# Fitting a helical minibinder to a ribonuclease P protein

An exposed β-sheet poses an awkward chemical problem: its nonpolar side chains lie among charged groups and backbone atoms that are costly to take out of water. Here such a surface belongs to the protein component of ribonuclease P from Chromatiaceae, and its partner is a helical minibinder of 86 residues. All structures and binding changes described are computed predictions, not experimental observations.

Target sequence: MFAEPKRTGKSGFVVLYRYNELEQPRLGLAISKKCARRAVDRNRLKRIVRESFRIHRERLPGVDIVVLCSHGATSHPNRRLFQALEQAWASIRNTACAAS

Starting binder: MSKKEKKEEEELRREMWKAVFSFLFEQIRAVDNGLITDEEAKRNLEMMINIIIEYFKQQGRYKLVKEMEEVRAEFRKVMKEVGLSQ

Predicted starting complex, target first:
Amino acid sequence: MFAEPKRTGKSGFVVLYRYNELEQPRLGLAISKKCARRAVDRNRLKRIVRESFRIHRERLPGVDIVVLCSHGATSHPNRRLFQALEQAWASIRNTACAAS
Amino acid sequence: MSKKEKKEEEELRREMWKAVFSFLFEQIRAVDNGLITDEEAKRNLEMMINIIIEYFKQQGRYKLVKEMEEVRAEFRKVMKEVGLSQ
Repeated sequence: MFAEPKRTGKSGFVVLYRYNELEQPRLGLAISKKCARRAVDRNRLKRIVRESFRIHRERLPGVDIVVLCSHGATSHPNRRLFQALEQAWASIRNTACAAS
Repeated sequence: MSKKEKKEEEELRREMWKAVFSFLFEQIRAVDNGLITDEEAKRNLEMMINIIIEYFKQQGRYKLVKEMEEVRAEFRKVMKEVGLSQ
């Protein structure tokens, strides 16, 4: 496993991660007012990320994950946001597999 | 450098990355829980990076200083991308 953190994500999500020694994934959210001005928008993005993480956590390695939003995240429909997060989780899994 | 010194430096490097990301993770959770703002978290993270740089300089570990300076540059780049550059 890598010592340094890694980056993935698209569609207005920046996903930073580092494999941990806990053998379980953990999630942190940084949904700023700069990327989602309205509280309703921030809460929508948070719910989408938390739900996607909940659905896919059983297939994730021991990894600490930080999800940040960037410009344009709130303009995407829910389906696009879920697809982007699935791609991020897949990248995390693929990097762990390639490292072994 | 001896083999023991190389092993010690690599262990210190691993501890550095563990500490940096653990601090990042705790700051992000504090933002999520409404305890601090994202601007405060950004400032705290940059302060921590600068403190680590000074610590390695004082120990004469200039390879780790260079690596941490690259981390600082990447951190600033990510912060700009997510709209926290100010």

Each mutant is made from the working design, the best so far, and compared with it. Edited residues always belong to the binder.

## The helices facing the sheet

Phe25→Glu with Asp38→Ser is predicted to be far worse. Originally, Phe25 rests against the target's Arg26, Leu27 and Asp64, and Asp38 against its Ser32. The mutant cannot be placed reliably on the target. A carboxylate replacing a ring beside target Asp64 is a plausible cause, though neither edit is tested alone.

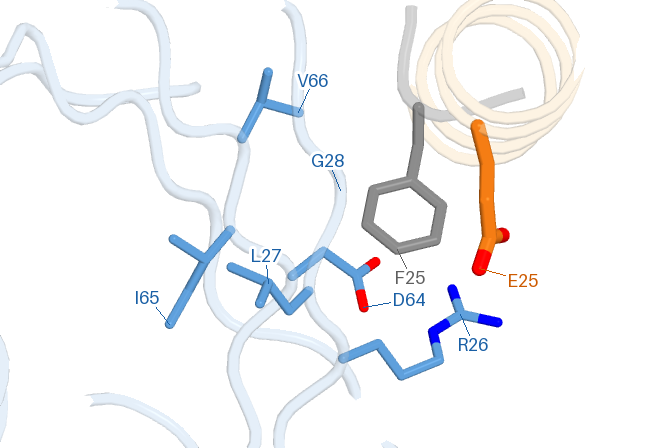
Phe25→Glu near target Arg26, Leu27 and Asp64, with the old side chain gray, the new one orange and target residues blue. Each close-up shows one of several predicted models, with close polar atoms joined by dashes; some don't hold up in repeat predictions, and the text doesn't count them.

For the mutant with Met48→Phe and Val78→Ile, predicted binding improves greatly. Val78 only grazes the target's Arg7 and Val14, whereas the longer isoleucine settles on its Leu16. Binder Phe25 also gains target Ile65. Position 48 makes no lasting target contact in either form, so any contribution from it is probably indirect. Both edits enter the working design.

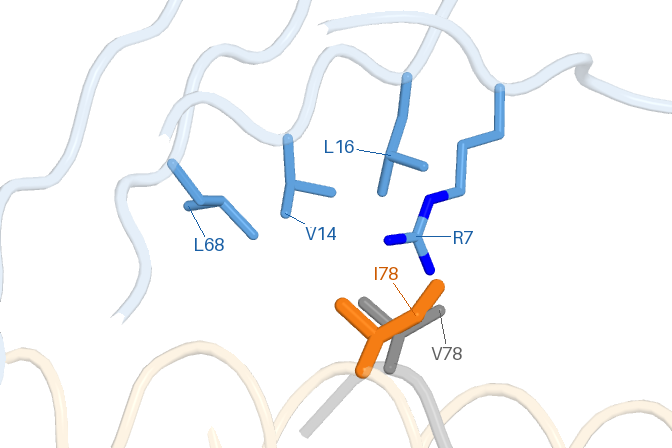
Val78→Ile with target Arg7, Val14, Leu16 and Leu68.

If you make Phe25→Leu and Arg29→Thr, modelled binding stays about level. Leucine keeps the target's Arg26 and Asp64 but gives up its Leu27, Ile65 and Val66. Threonine makes no stable contact, yet removes a positive charge near target Arg26, and binder Asp32 gains a salt bridge to target Lys46. These effects may cancel. Neither edit is kept.

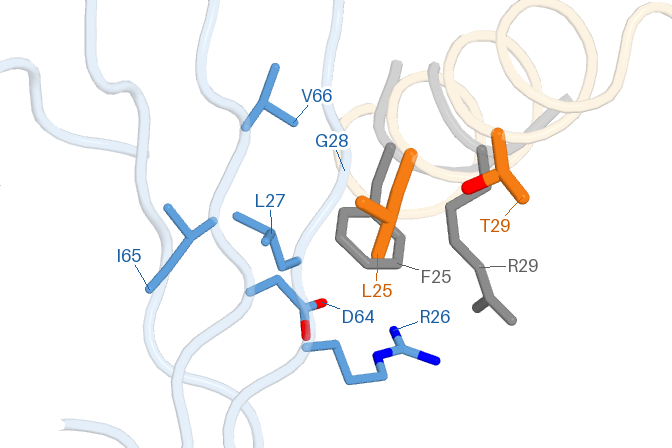
Phe25→Leu and Arg29→Thr with target Arg26, Leu27, Asp64 and Val66.

After Ile28→Ala and Asp38→Ala, the binder is expected to hold on more tightly than the working design. Ala28 retains the target's Gly28 and Val66 while releasing its Leu29 and Ala30, and Ala38 sits against target Ser32, which aspartate only brushed. Binder Val31 now reaches target Ala30, and binder Asp32 pairs with target Lys46. Smaller side chains may let the helices seat better. Both edits are carried forward.

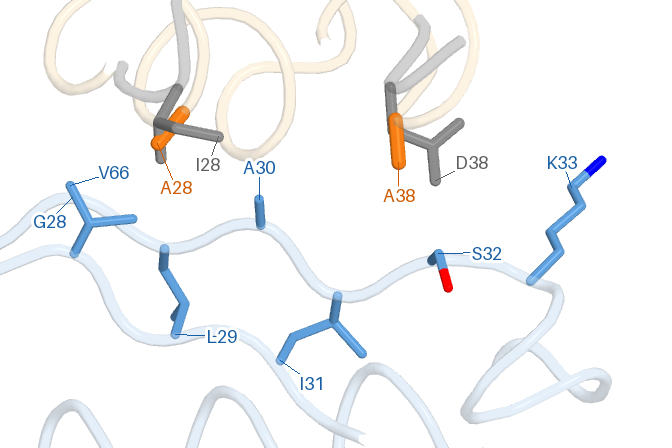
Ile28→Ala and Asp38→Ala with target Gly28, Ala30, Ser32 and Val66.

## Around the contact face

Ser22→Gly, Asn33→Ala, Gln59→Arg and Glu74→Leu together earn a better prediction. None of these positions touches the target consistently, before or after, and contacts with the target's Ile65 and Ser70 are lost elsewhere. The contacts do not explain the gain. All four edits join the working design.

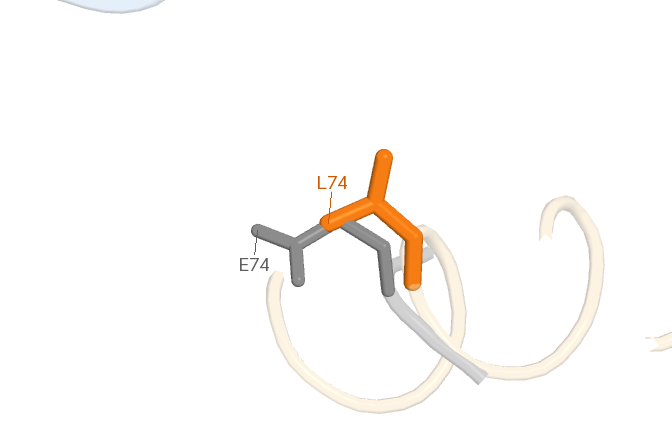
Glu74→Leu, with no target residue close enough to draw.

With Glu26→Arg and Thr37→Ser, predicted binding persists essentially unchanged. Neither the old nor the new side chains engage the target, which may be why even a charge reversal is tolerated. The working design stays as it is.

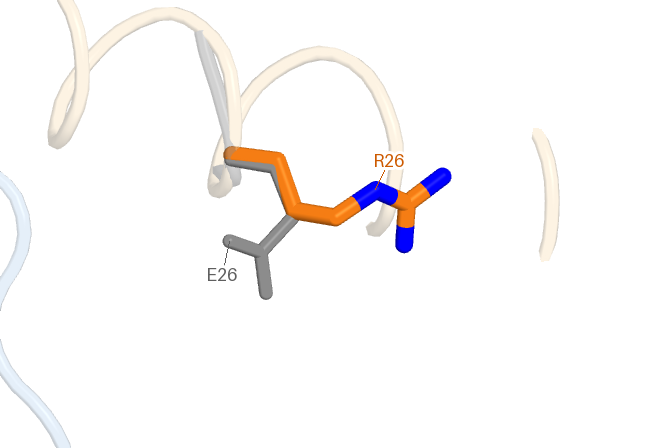
Glu26→Arg, with no target residue in drawing range.

Make Lys63→Asn and Ala73→Glu, and computed binding stays put. Both positions lie on helix 3 and remain out of steady contact with the target. Binder Arg29 picks up target Gly28 without evident benefit, and the edits are set aside.

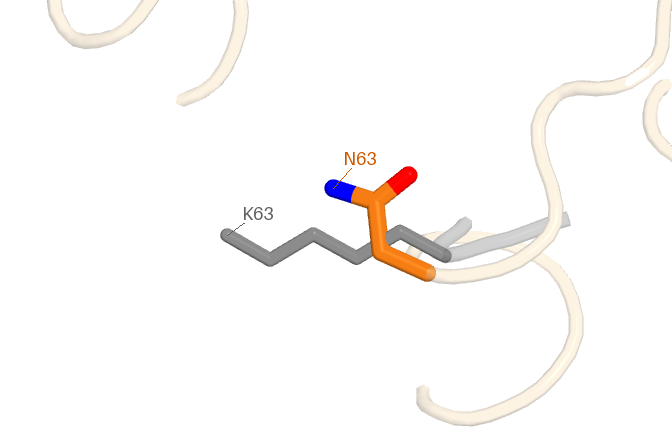
Lys63→Asn, with no target residue near enough to show.

## The nonpolar patch and its rim

After Lys18→Phe and Glu81→Leu, the binder is predicted to hold on far more loosely. Position 18 lies against target Arg18 either way. Leu81 touches the target's Arg7 and Val14, but cannot form glutamate's salt bridge to that arginine. Nonpolar contact seems a poor substitute for the charge pair, although Phe18 may share the blame. The mutant is dropped.

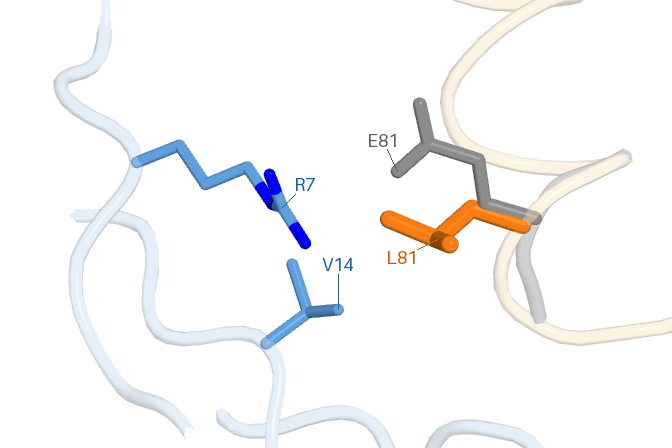
Glu81→Leu with target Arg7 and Val14.

For Leu24→Glu with Glu81→Phe, the computed verdict is far worse. In the working design, Leu24 covers target Val66 and Glu81 pairs with target Arg7. No trustworthy arrangement emerges for the mutant, which is also discarded. It probably suffers twice, bringing charge to a nonpolar spot and removing it from a charged one.

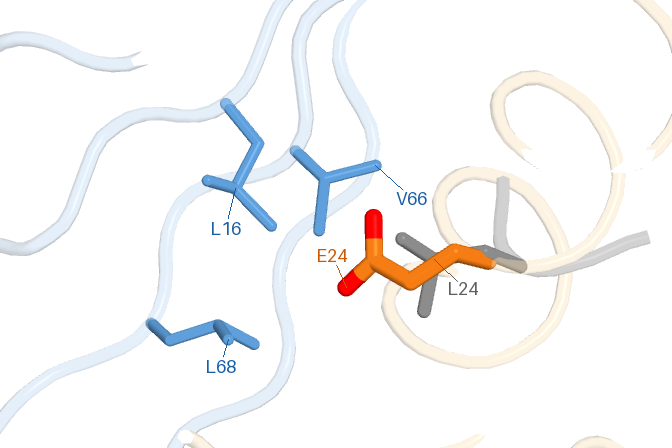
Leu24→Glu, with the mutant laid onto the earlier design's pose, beside target Leu16, Val66 and Leu68.

For the mutant with Ala28→Asn and Val82→Thr, expected binding deteriorates sharply. Asn28 keeps the target's Gly28 but trades its Val66 for Ala30. Thr82 preserves valine's contacts with the target's Val14, Leu68 and Cys69, and adds a backbone hydrogen bond to its Ser32. Burying two polar groups may cost more than that bond returns. Neither edit is retained.

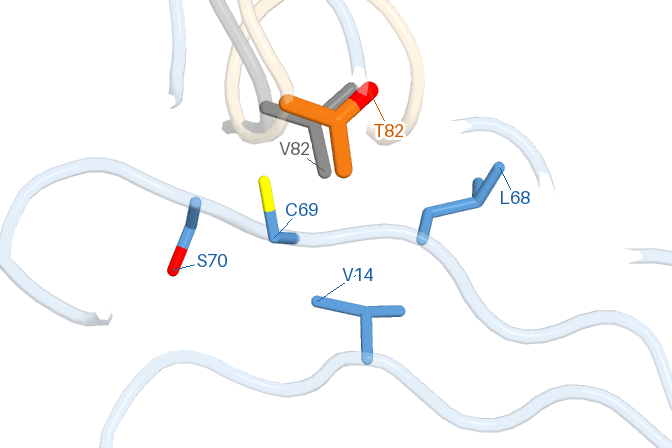
Val82→Thr with target Val14, Leu68, Cys69 and Ser70.

If you make Leu24→Asp and Leu84→Gln, predicted binding falls steeply. Asp24 only skims the target's Leu16 and Val66, where leucine lay against the valine. In a binder loop, Gln84 loses faint contacts with target Ser32 and Lys34. A second poor result with an acid at position 24 suggests that this spot needs hydrocarbon. Both leucines stay.

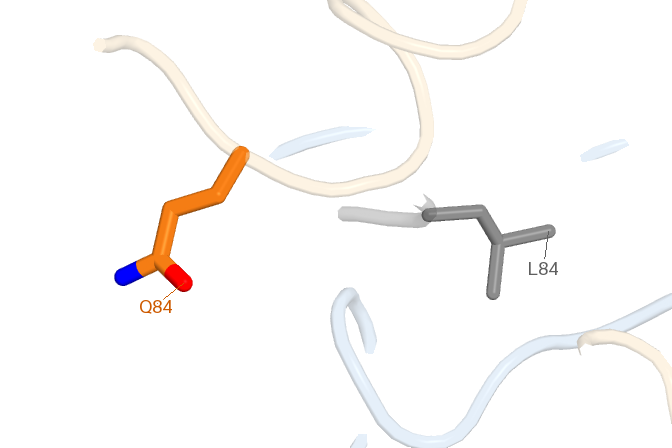
Leu84→Gln, with the old binder laid onto the new pose and no target residue close enough to draw.

## The aromatic contacts and their neighbours

After Phe21→Ile, Val31→Met, Glu39→Tyr and Phe75→Tyr, the modelled grip is much looser. Phe21 spans the target's Pro5, Leu16, Tyr17, Arg18, Asp64 and Val66, of which isoleucine keeps only Tyr17 and Arg18. Met31 adds target Ile31, but the tyrosines lose light contacts with target Lys34 and Leu16. The missing ring at position 21 is a likely culprit among these four rejected edits.

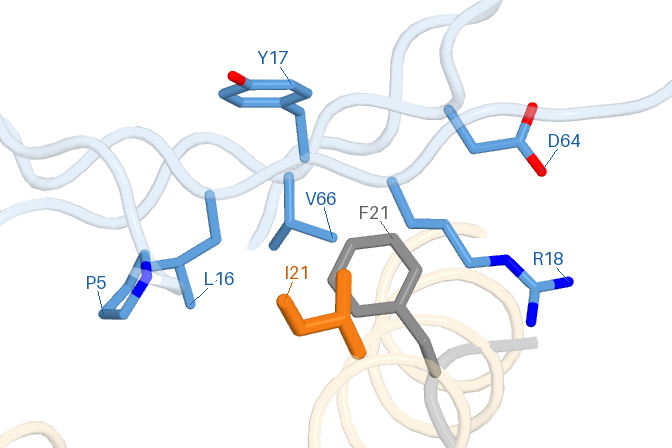
Phe21→Ile with target Pro5, Leu16, Tyr17, Arg18, Asp64 and Val66.

Arg14→Lys, Phe25→Asn, Val31→Ile and Asp32→Ser draw a far worse prediction. Asn25 keeps target Val66 but abandons the target's Arg26, Leu27, Gly28 and Asp64. Ser32 hydrogen-bonds to the backbone of target Leu29, while the salt bridge to target Arg50 disappears. Position 14 shifts from target Ala3 to a backbone hydrogen bond with target Arg18, and position 31 stays on target Ala30. Lost packing and charge pairing probably outweigh the new bonds, and nothing is kept.

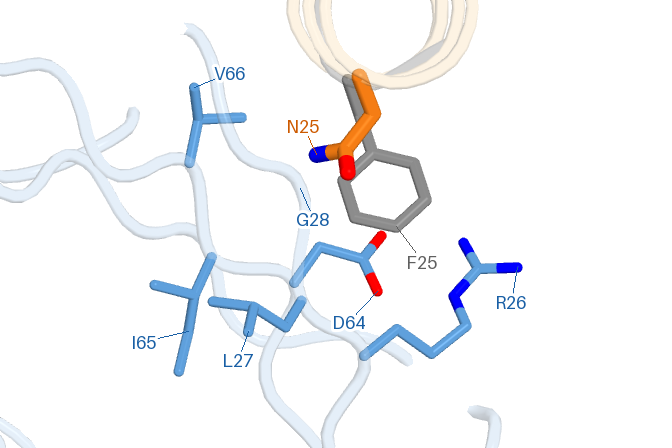
Phe25→Asn with target Arg26, Leu27, Gly28, Asp64 and Val66.

For the Phe21→Leu and Phe75→Ile mutant, computed binding weakens greatly. Leu21 reaches only target Arg18. Ile75 loses a glancing contact with target Leu16, and binder Ile78 also leaves that residue. Being nonpolar is apparently not enough, as the breadth of a flat ring seems to matter. Both phenylalanines remain.

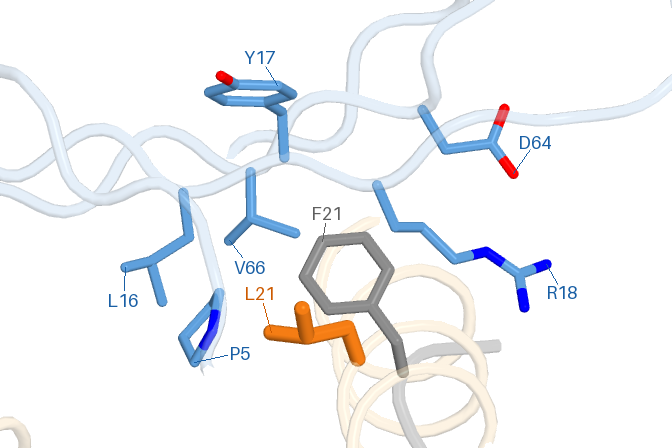
Phe21→Leu with target Pro5, Leu16, Arg18 and Val66.

Make Phe21→Trp, Ala28→Glu, Arg29→Ile and Ala38→Thr, and predicted binding drops a long way. Trp21 keeps all of phenylalanine's partners and adds a hydrogen bond to target Asp64, while Thr38 stays on target Ser32. However, Glu28 leaves the target's Gly28 and Val66 for its Ala30, and Ile29 loses the hydrogen bond to the backbone of target Leu27. The binder's Leu24, Val31 and Asp32 also lose packing, so the bulky, charged glutamate may be prying helix 1 away. The mutant is rejected.

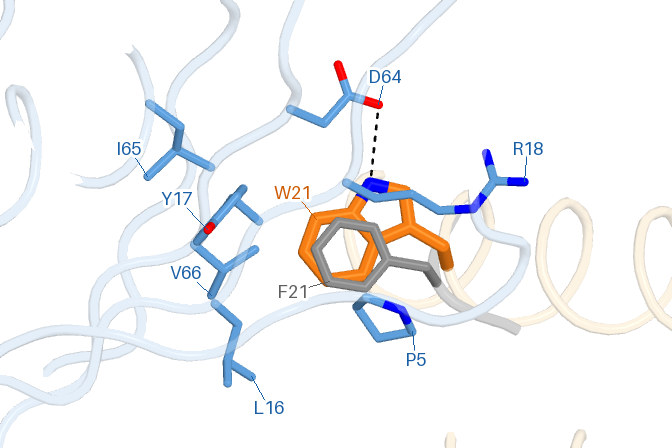
Phe21→Trp with target Pro5, Leu16, Arg18, Asp64 and Val66.

After Phe75→Leu and Glu81→Gln, the binder is expected to hold on more loosely. Leu75 no longer brushes target Leu16, and Gln81 offers target Arg7 a hydrogen bond in place of a salt bridge. Keeping a polar partner may explain why the loss is milder than with leucine or phenylalanine at position 81, though the accompanying edits differ. Neither edit is adopted.

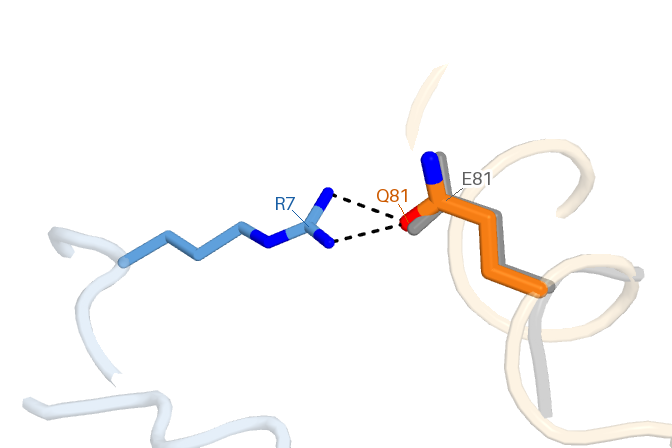
Glu81→Gln with target Arg7.

## The interface as a whole

The best design carries Ser22→Gly, Ile28→Ala, Asn33→Ala, Asp38→Ala, Met48→Phe, Gln59→Arg, Glu74→Leu and Val78→Ile. It is predicted to bind far better than the starting binder, and its interface is modelled with confidence.

Final sequence: MSKKEKKEEEELRREMWKAVFGFLFEQARAVDAGLITAEEAKRNLEMFINIIIEYFKQRGRYKLVKEMEEVRALFRKIMKEVGLSQ

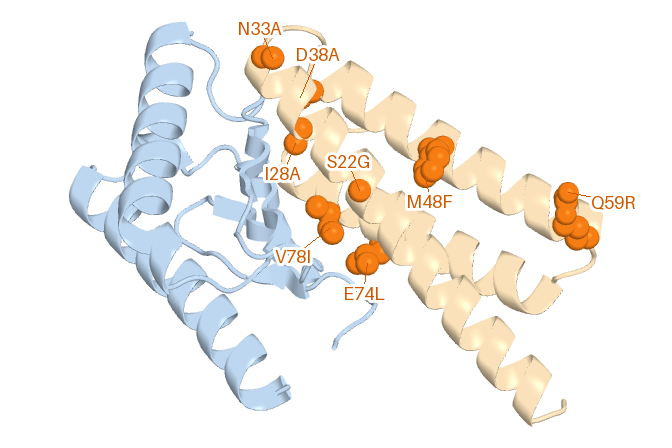
The whole final complex, with the target pale blue, the binder pale orange and side chains that differ from the start as orange spheres.

Because every mutant combines edits, preferences at single positions remain inferences. The predictions favor a nonpolar face on the binder's helix 1: a broad ring at position 21, leucine at 24 over target Val66, phenylalanine or perhaps leucine at 25, and a small alanine at 28 against target Gly28. On the other helices, they favor Ala38 against target Ser32, Ile78 on target Leu16, and Val82 on the target's Val14, Leu68 and Cys69.

At the rim, they favor acids at binder positions 32 and 81 to meet the target's Arg50 and Arg7. They argue against neutralizing those acids, replacing the ring at 21 with an aliphatic chain, or putting polar or charged groups at 24, 25, 28 and possibly 82. Binder Phe75 is also best left alone, since every mutant that changes it fares worse.